Review of a minibinder against a Pyramidobacter YhcH/YjgK/YiaL family protein

The binder covered a patch of loops and neighboring strands on the YhcH/YjgK/YiaL family protein from Pyramidobacter, where leucines and a phenylalanine lie among charged side chains. All structures and binding effects described here, however plausible, were computed rather than measured.

Target sequence: MIYAHIDDARNYSGLGEVFAWAVRQLARADLKELPVGTTELIPGKAWFSIDEPETKPLERTLFEAHREFVDVQMTLAGDELIGYAPLARVTPLGEYDEKRDIQFFKGEGLTLDCTGGMFAVFFPGDAHRPCVAPGTPGRIRKIVAKIHRSLIPHRELP

Starting binder, 69 residues: MKKKLSEDELFEAALKVAEEDPSLKEDVEYLKSTGNLSGLMNNIKTNQPEEFEELAEKYEGVEDYLSQI

The predicted pose of the binder on its target:
Amino acid sequence: MIYAHIDDARNYSGLGEVFAWAVRQLARADLKELPVGTTELIPGKAWFSIDEPETKPLERTLFEAHREFVDVQMTLAGDELIGYAPLARVTPLGEYDEKRDIQFFKGEGLTLDCTGGMFAVFFPGDAHRPCVAPGTPGRIRKIVAKIHRSLIPHRELP
Amino acid sequence: MKKKLSEDELFEAALKVAEEDPSLKEDVEYLKSTGNLSGLMNNIKTNQPEEFEELAEKYEGVEDYLSQI
């Protein structure tokens, strides 16, 4: 996983051109004015969404993970924490849903404040737990970019 | 015409459906303890797809609780 300030996103340029596109969306000056909805770069493989969900107390949230997609998340307005745990530290809650590319998990982990220009990247192997209220539940505004893992360059390590 | 339930009412309706399958008991008890309607709906969709469709035919907004990719 990555947890960093948007001004330092250049440190991750090795993640390739589609990731660079996602970072440019997170850095847009007009993000607060964009309508709720999805904008595709590559249909079915790379897009971003603007959403305005309600947050919940931690105990009413779940860890989730994706096998085929990388998530890039940033909170634009309101207060949100996003839970993180490596999959090795959490236990499956039900089966993997291939059609929706999602599985849920039980466990404990860290919480990340993705406000104030902070963003998080969750790869396959990273469980995340979005929309956690740090205090009183409320409406937030957030951007989520999704990138099919085939569009993220990687190399095998010796 | 689909009936609109409160979140608490929909949770109880979904819980009754999930509890009909004893092989899912451990996961359903966990979901019950959290009160997470989204998690419960996703569990039903994955493990009990016909029962999920019945819920979605009876009540408004059931599909809104699924995570989308």

The binder's second helix set Asp27, Tyr30 and Leu31 against target Leu93. Asn36, in the following loop, met target Arg60 and Leu62, while Asn42 and Thr46 on the third helix and the terminal Ile69 reached target Arg100. Each step made a mutation in the best binder so far, called the reference, and was judged against it.

Asp27Phe, in the second helix, was disfavored by the calculation. The aspartate had rested on target Leu93, hydrogen bonded to the backbone of Gly94 and formed a salt bridge with Lys106. Phenylalanine can make neither polar contact, which may be why the variant could not be placed reliably.

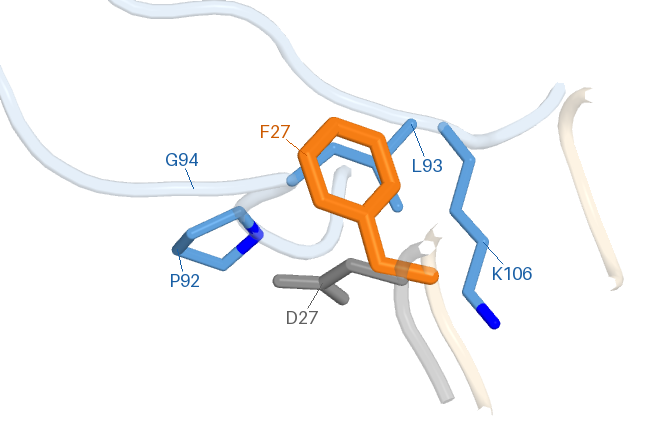
Asp27Phe, with the old side chain in gray, the new one in orange, and target Pro92, Leu93, Gly94 and Lys106 in blue. In every panel, a dashed line is a polar contact in that particular model; the discussion ignores those that don't recur across predictions.

Asn42Leu, in the third helix, was predicted to bind more weakly. Asparagine had hydrogen bonded to target Arg100 while lying against Phe104. Leucine's contacts were uncertain, but although similar in size, it has no polar group to offer the arginine.

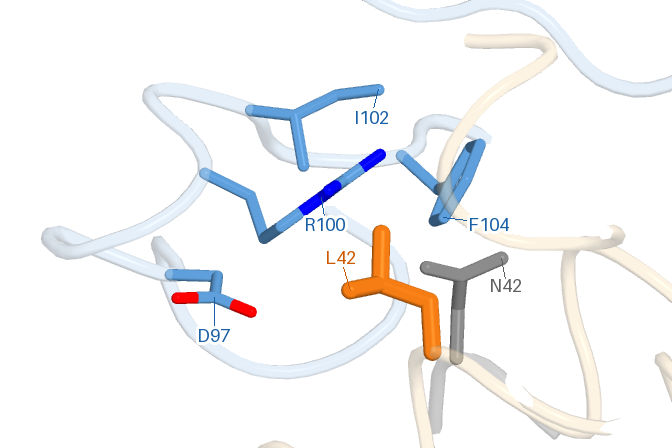
Asn42Leu with target Asp97, Arg100, Ile102 and Phe104.

Ser38Gln, also in the third helix, was predicted to be harmless but no real gain, and was not kept. Serine had only grazed target Lys56, whereas the longer glutamine hydrogen bonded to it. Other contacts shifted both ways, perhaps cancelling out: binder Leu31 gained target Leu62, for instance, while binder Asp27 lost its salt bridge to Lys106.

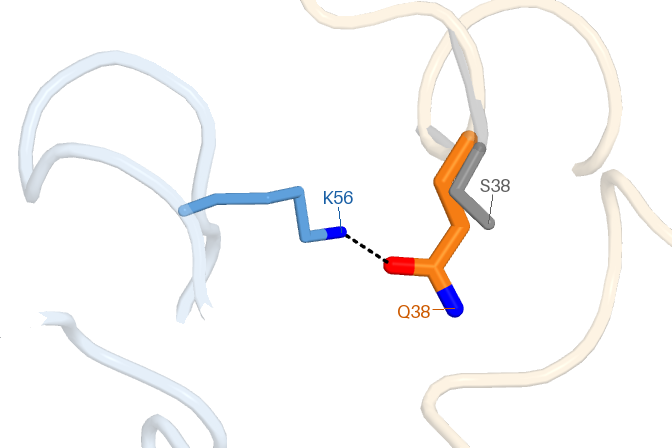
Ser38Gln beside target Lys56.

Asn42Met was expected to hurt. Methionine is flexible and might have suited the ring of target Phe104, but it is a poor substitute for an amide in the hydrogen bond to Arg100. No dependable arrangement emerged, and the starting design remained the reference.

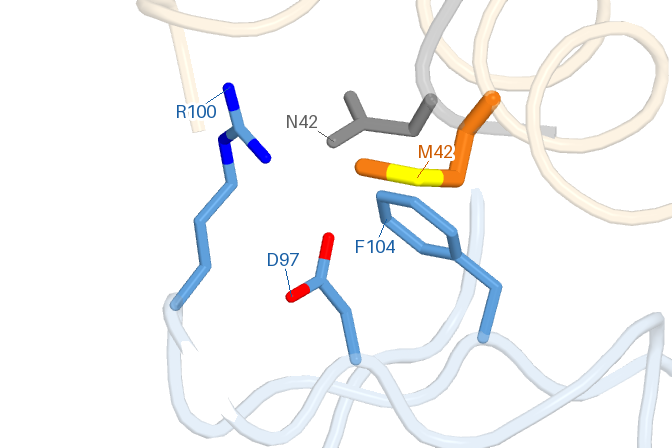
Asn42Met with target Asp97, Arg100 and Phe104.

Asn36Trp, in the loop between the second and third helices, was predicted to be harmful. Asparagine had hydrogen bonded to the backbone of target Arg60 and nestled against that residue and Leu62. The bulky indole may not have fitted there, though the model was too uncertain to show this.

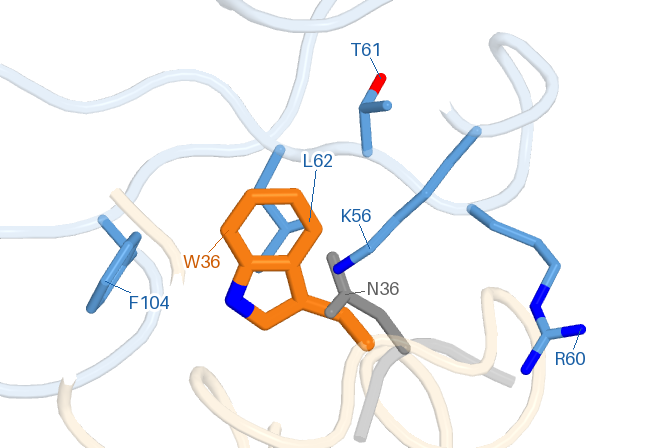
Asn36Trp among target Lys56, Arg60, Thr61, Leu62 and Phe104.

Asn42Asp was predicted to bind far more tightly and became the reference. Aspartate kept the contact with target Phe104 and engaged Arg100 through both a salt bridge and a backbone hydrogen bond. Elsewhere, binder Ser38 gained a hydrogen bond to target Lys56, while binder Asp27 lost its salt bridge and Asn36 its backbone hydrogen bond. The likely source of the gain was a negative charge placed beside the arginine with almost no change in side-chain shape.

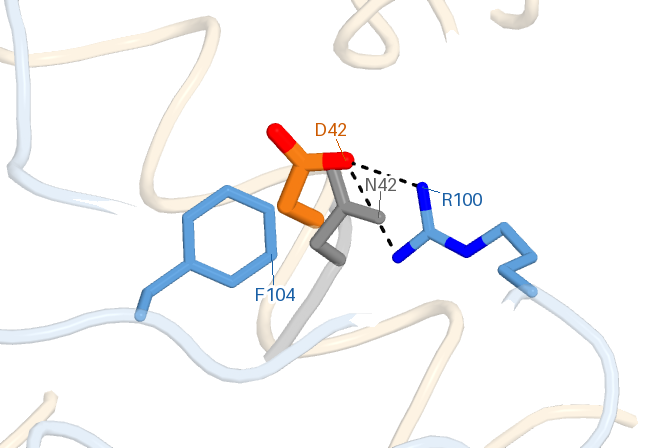
Asn42Asp with target Arg100 and Phe104.

Ser67Lys, in the binder's C-terminal loop, was strongly disfavored. The small serine had sat against target Phe104, and the lysine variant could not be positioned with confidence. A long, charged side chain may have been hard to accommodate beside that ring.

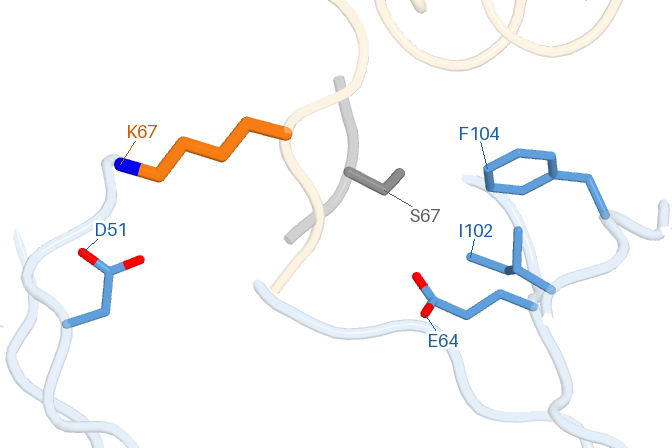
Ser67Lys with target Asp51, Glu64, Ile102 and Phe104.

Tyr30Ala, in the second helix, was expected to hurt badly. In the reference, the tyrosine lay across target Leu93 and Lys106. Cutting it back to a methyl group presumably removed much of that packing, and the complex was no longer well defined.

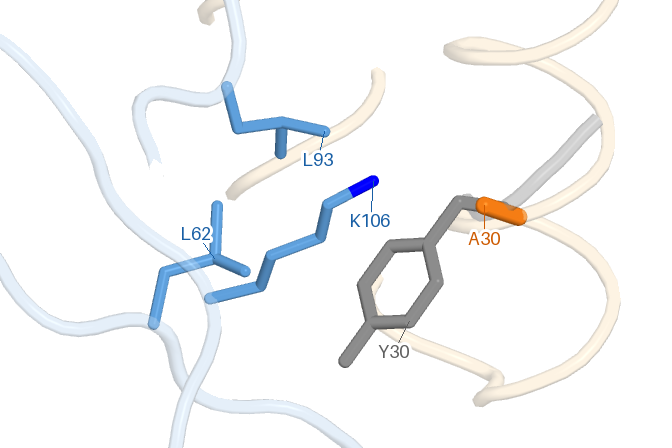
Tyr30Ala laid onto the earlier design's pose, with target Leu62, Leu93 and Lys106.

Tyr30Glu was predicted to bind much more weakly. Glutamate could in principle pair with target Lys106, but no trustworthy model supported this. Together with the alanine result, this suggested that the position needed the ring's broad surface against target Leu93.

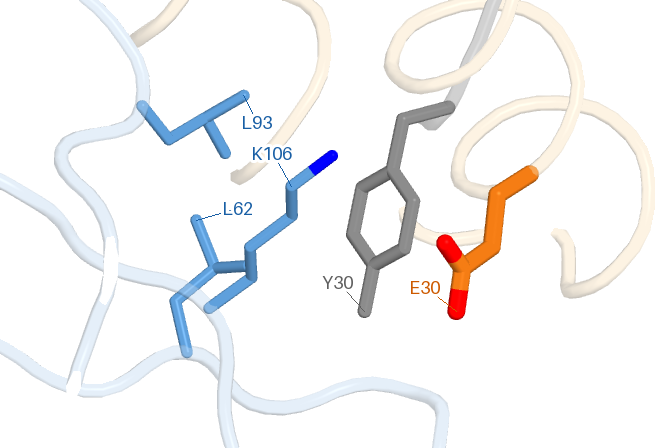
Tyr30Glu with target Leu62, Leu93 and Lys106.

Leu66Asp, in the C-terminal loop, was strongly disfavored by the calculation. Leucine had only brushed target Arg100, and the variant's placement was unreliable, so the contacts did not explain the loss. The leucine may have helped hold the binder's own tail in position.

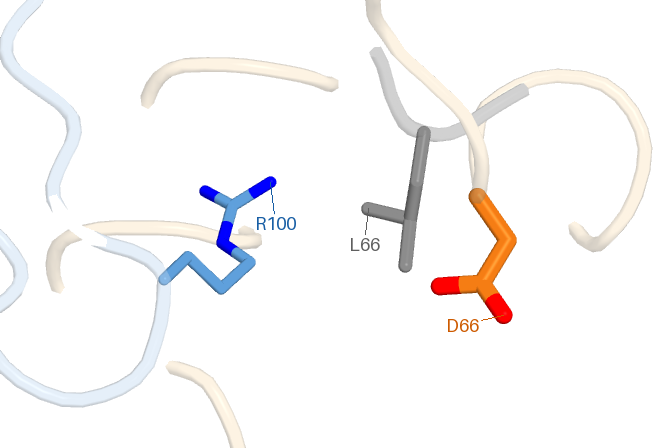
Leu66Asp near target Arg100.

Ser38Tyr was predicted to be very harmful. Serine now hydrogen bonded to target Lys56, and tyrosine, which carries its hydroxyl much farther out, gave no clear binding geometry. Since glutamine had been tolerated in the starting design, the rigid ring was a likelier problem than length alone.

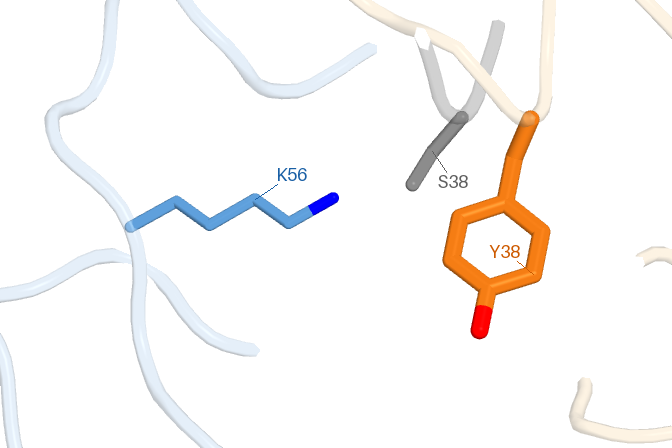
Ser38Tyr beside target Lys56.

Gly35Lys, in the loop after the second helix, was favored by the calculation and joined Asn42Asp in the reference. Both glycine and lysine made a backbone hydrogen bond to target Arg60, and the new side chain added no contact. The interface therefore offered no explanation, although lysine might have made the loop less flexible.

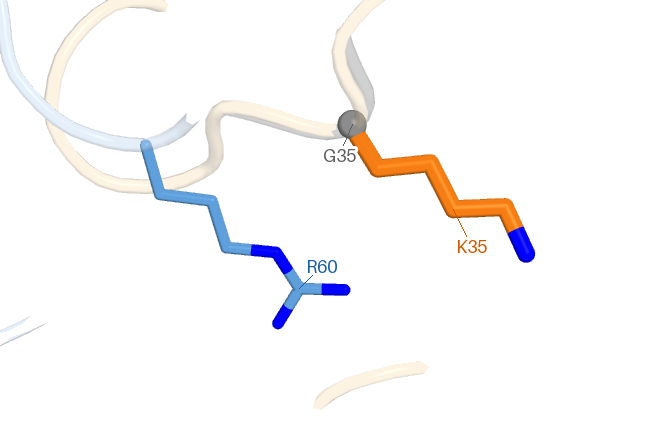
Gly35Lys near target Arg60.

Leu66Glu was expected to hurt greatly. Glutamate reaches farther than aspartate, yet it too produced no credible pairing with target Arg100. That both acids fared so poorly hinted that leucine's hydrophobic character mattered more than its marginal contact with the target.

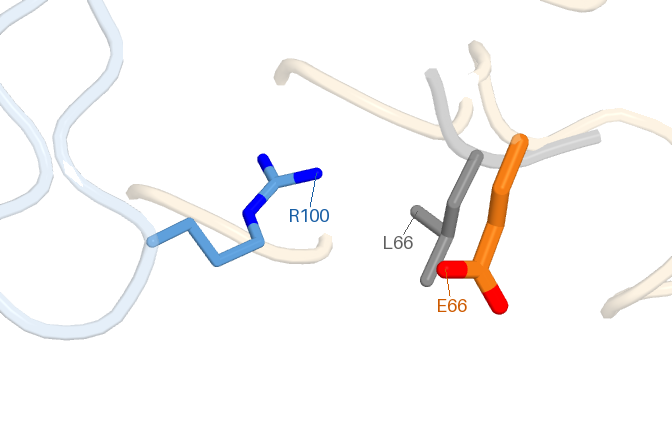
Leu66Glu near target Arg100.

Asp42Ser was predicted to bind far more weakly. Serine is short and neutral, so it cannot retain the salt bridge to target Arg100 and offers less surface to Phe104. Its own contacts were unresolved, but the result supported the view that a carboxylate mattered here and that polarity alone was not enough.

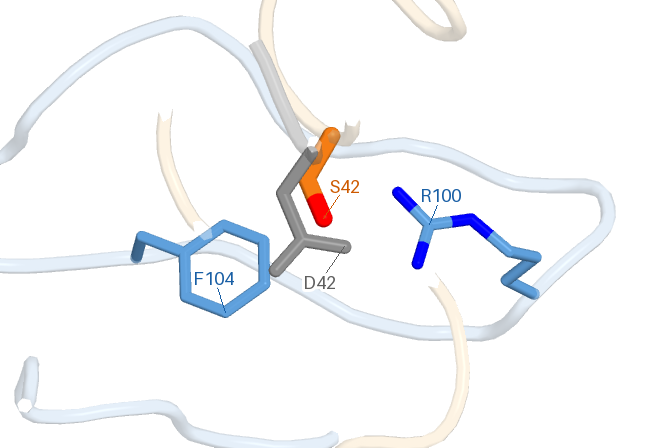
Asp42Ser with target Arg100 and Phe104.

Asp27Leu was heavily disfavored. Even without its salt bridge, the aspartate had still touched target Leu93 and hydrogen bonded to the backbone of Gly94. Leucine could supply only the packing, and its uncertain placement suggested that the hydrogen bond helped locate the helix.

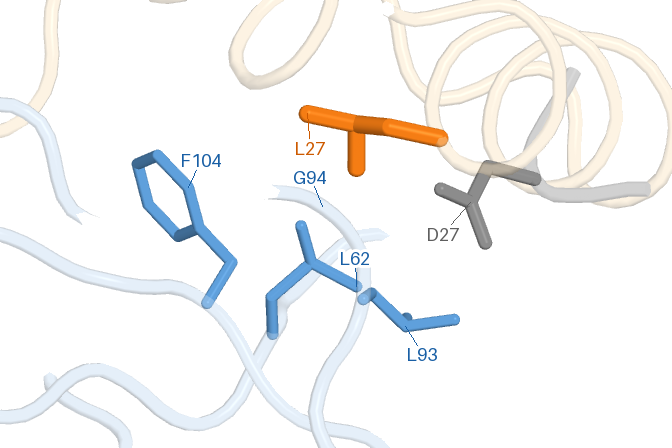
Asp27Leu with target Leu62, Leu93, Gly94 and Phe104.

Glu7Met, in the first helix, was predicted to be very harmful. Glutamate had made only glancing contact with target Arg60, too little to account for the result, and the variant gave no reliable complex. Longer-range attraction to the arginine or an effect on the binder's fold may have been involved.

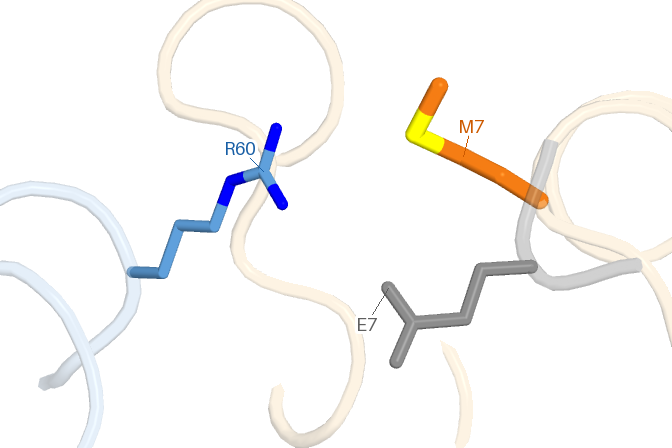
Glu7Met laid onto the earlier design's pose, with target Arg60.

Leu31Phe, in the second helix, was predicted to bind much more weakly. Leucine had leaned on target Leu93, and phenylalanine reached both Leu93 and Leu62. The wider contact did not explain the loss, but the larger ring may have strained the packing around it.

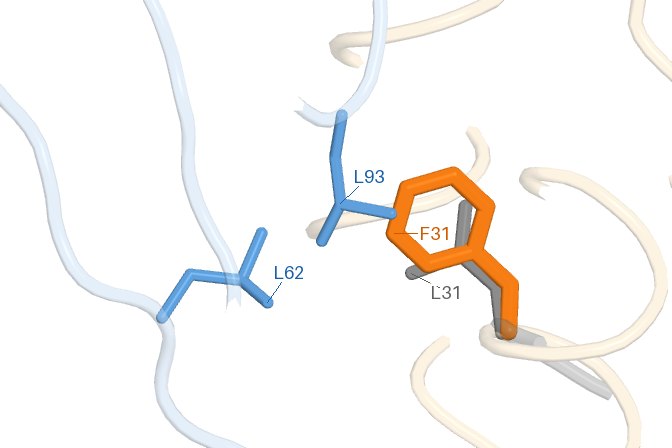
Leu31Phe with target Leu62 and Leu93.

Asn47Glu, in the third helix, was expected to help and was carried into the reference. Asparagine had scarcely reached target Glu95, whereas glutamate packed against it and hydrogen bonded to its backbone. This brought like charges close together, but the added contacts apparently outweighed the repulsion.

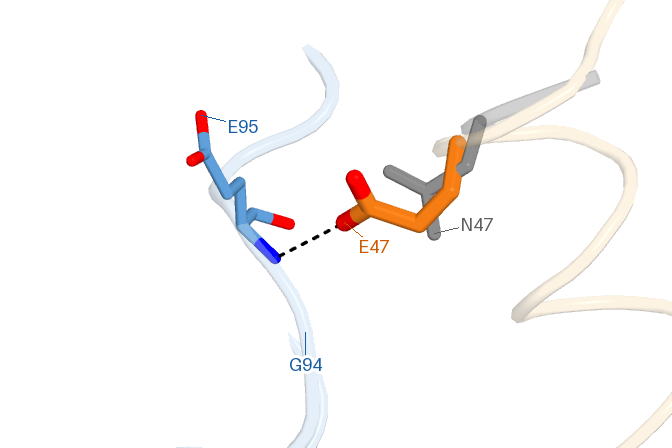
Asn47Glu with target Gly94 and Glu95.

Asp27Phe, repeated on the updated reference, was strongly disfavored. Again the ring replaced a side chain that hydrogen bonded to the backbone of target Gly94, and again the variant could not be placed securely. With no salt bridge left to lose, that hydrogen bond seemed the likeliest cost.

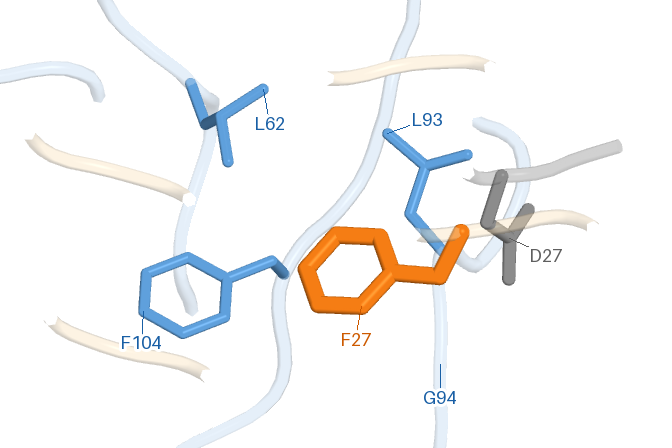
Asp27Phe with target Leu62, Leu93, Gly94 and Phe104.

The best design overall was Gly35Lys + Asn42Asp + Asn47Glu. It was predicted to bind far more tightly than the starting binder, and its interface was modelled with confidence.

Final sequence: MKKKLSEDELFEAALKVAEEDPSLKEDVEYLKSTKNLSGLMDNIKTEQPEEFEELAEKYEGVEDYLSQI

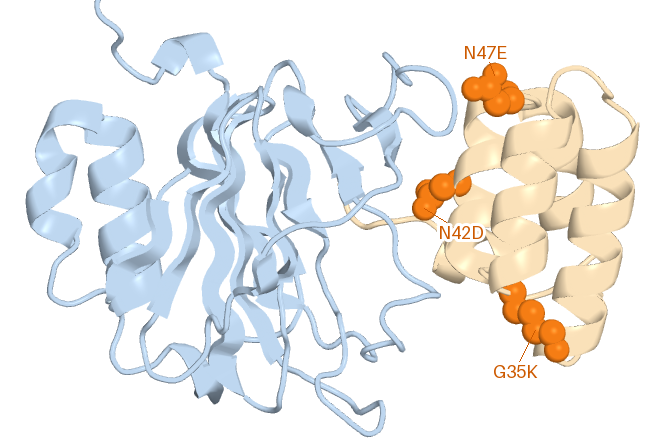
The whole final complex, with the target in pale blue, the binder in pale orange and the side chains of Gly35Lys + Asn42Asp + Asn47Glu as orange spheres.

Above all, the predictions favored an aspartate at binder position 42, paired with target Arg100 and resting on Phe104. In the final model, binder Lys45, Thr46 and Ile69 also surrounded that arginine, though none was varied. The other anchor lay around target Leu93, where the predictions preferred binder Asp27 for its hydrogen bond to the target backbone, Tyr30 for its broad ring and Leu31 for its moderate size. Glutamate at binder position 47, reaching the backbone of target Glu95, was also favored, as was lysine at 35 for less evident reasons.

The calculation disfavored hydrophobic replacements at binder positions 27 and 42, larger aromatic side chains at 31, 36 and 38, and lysine in place of the small Ser67. It also penalized the replacements tried for binder Glu7 and Leu66, so slight contact with the target did not mean that a residue was free to change.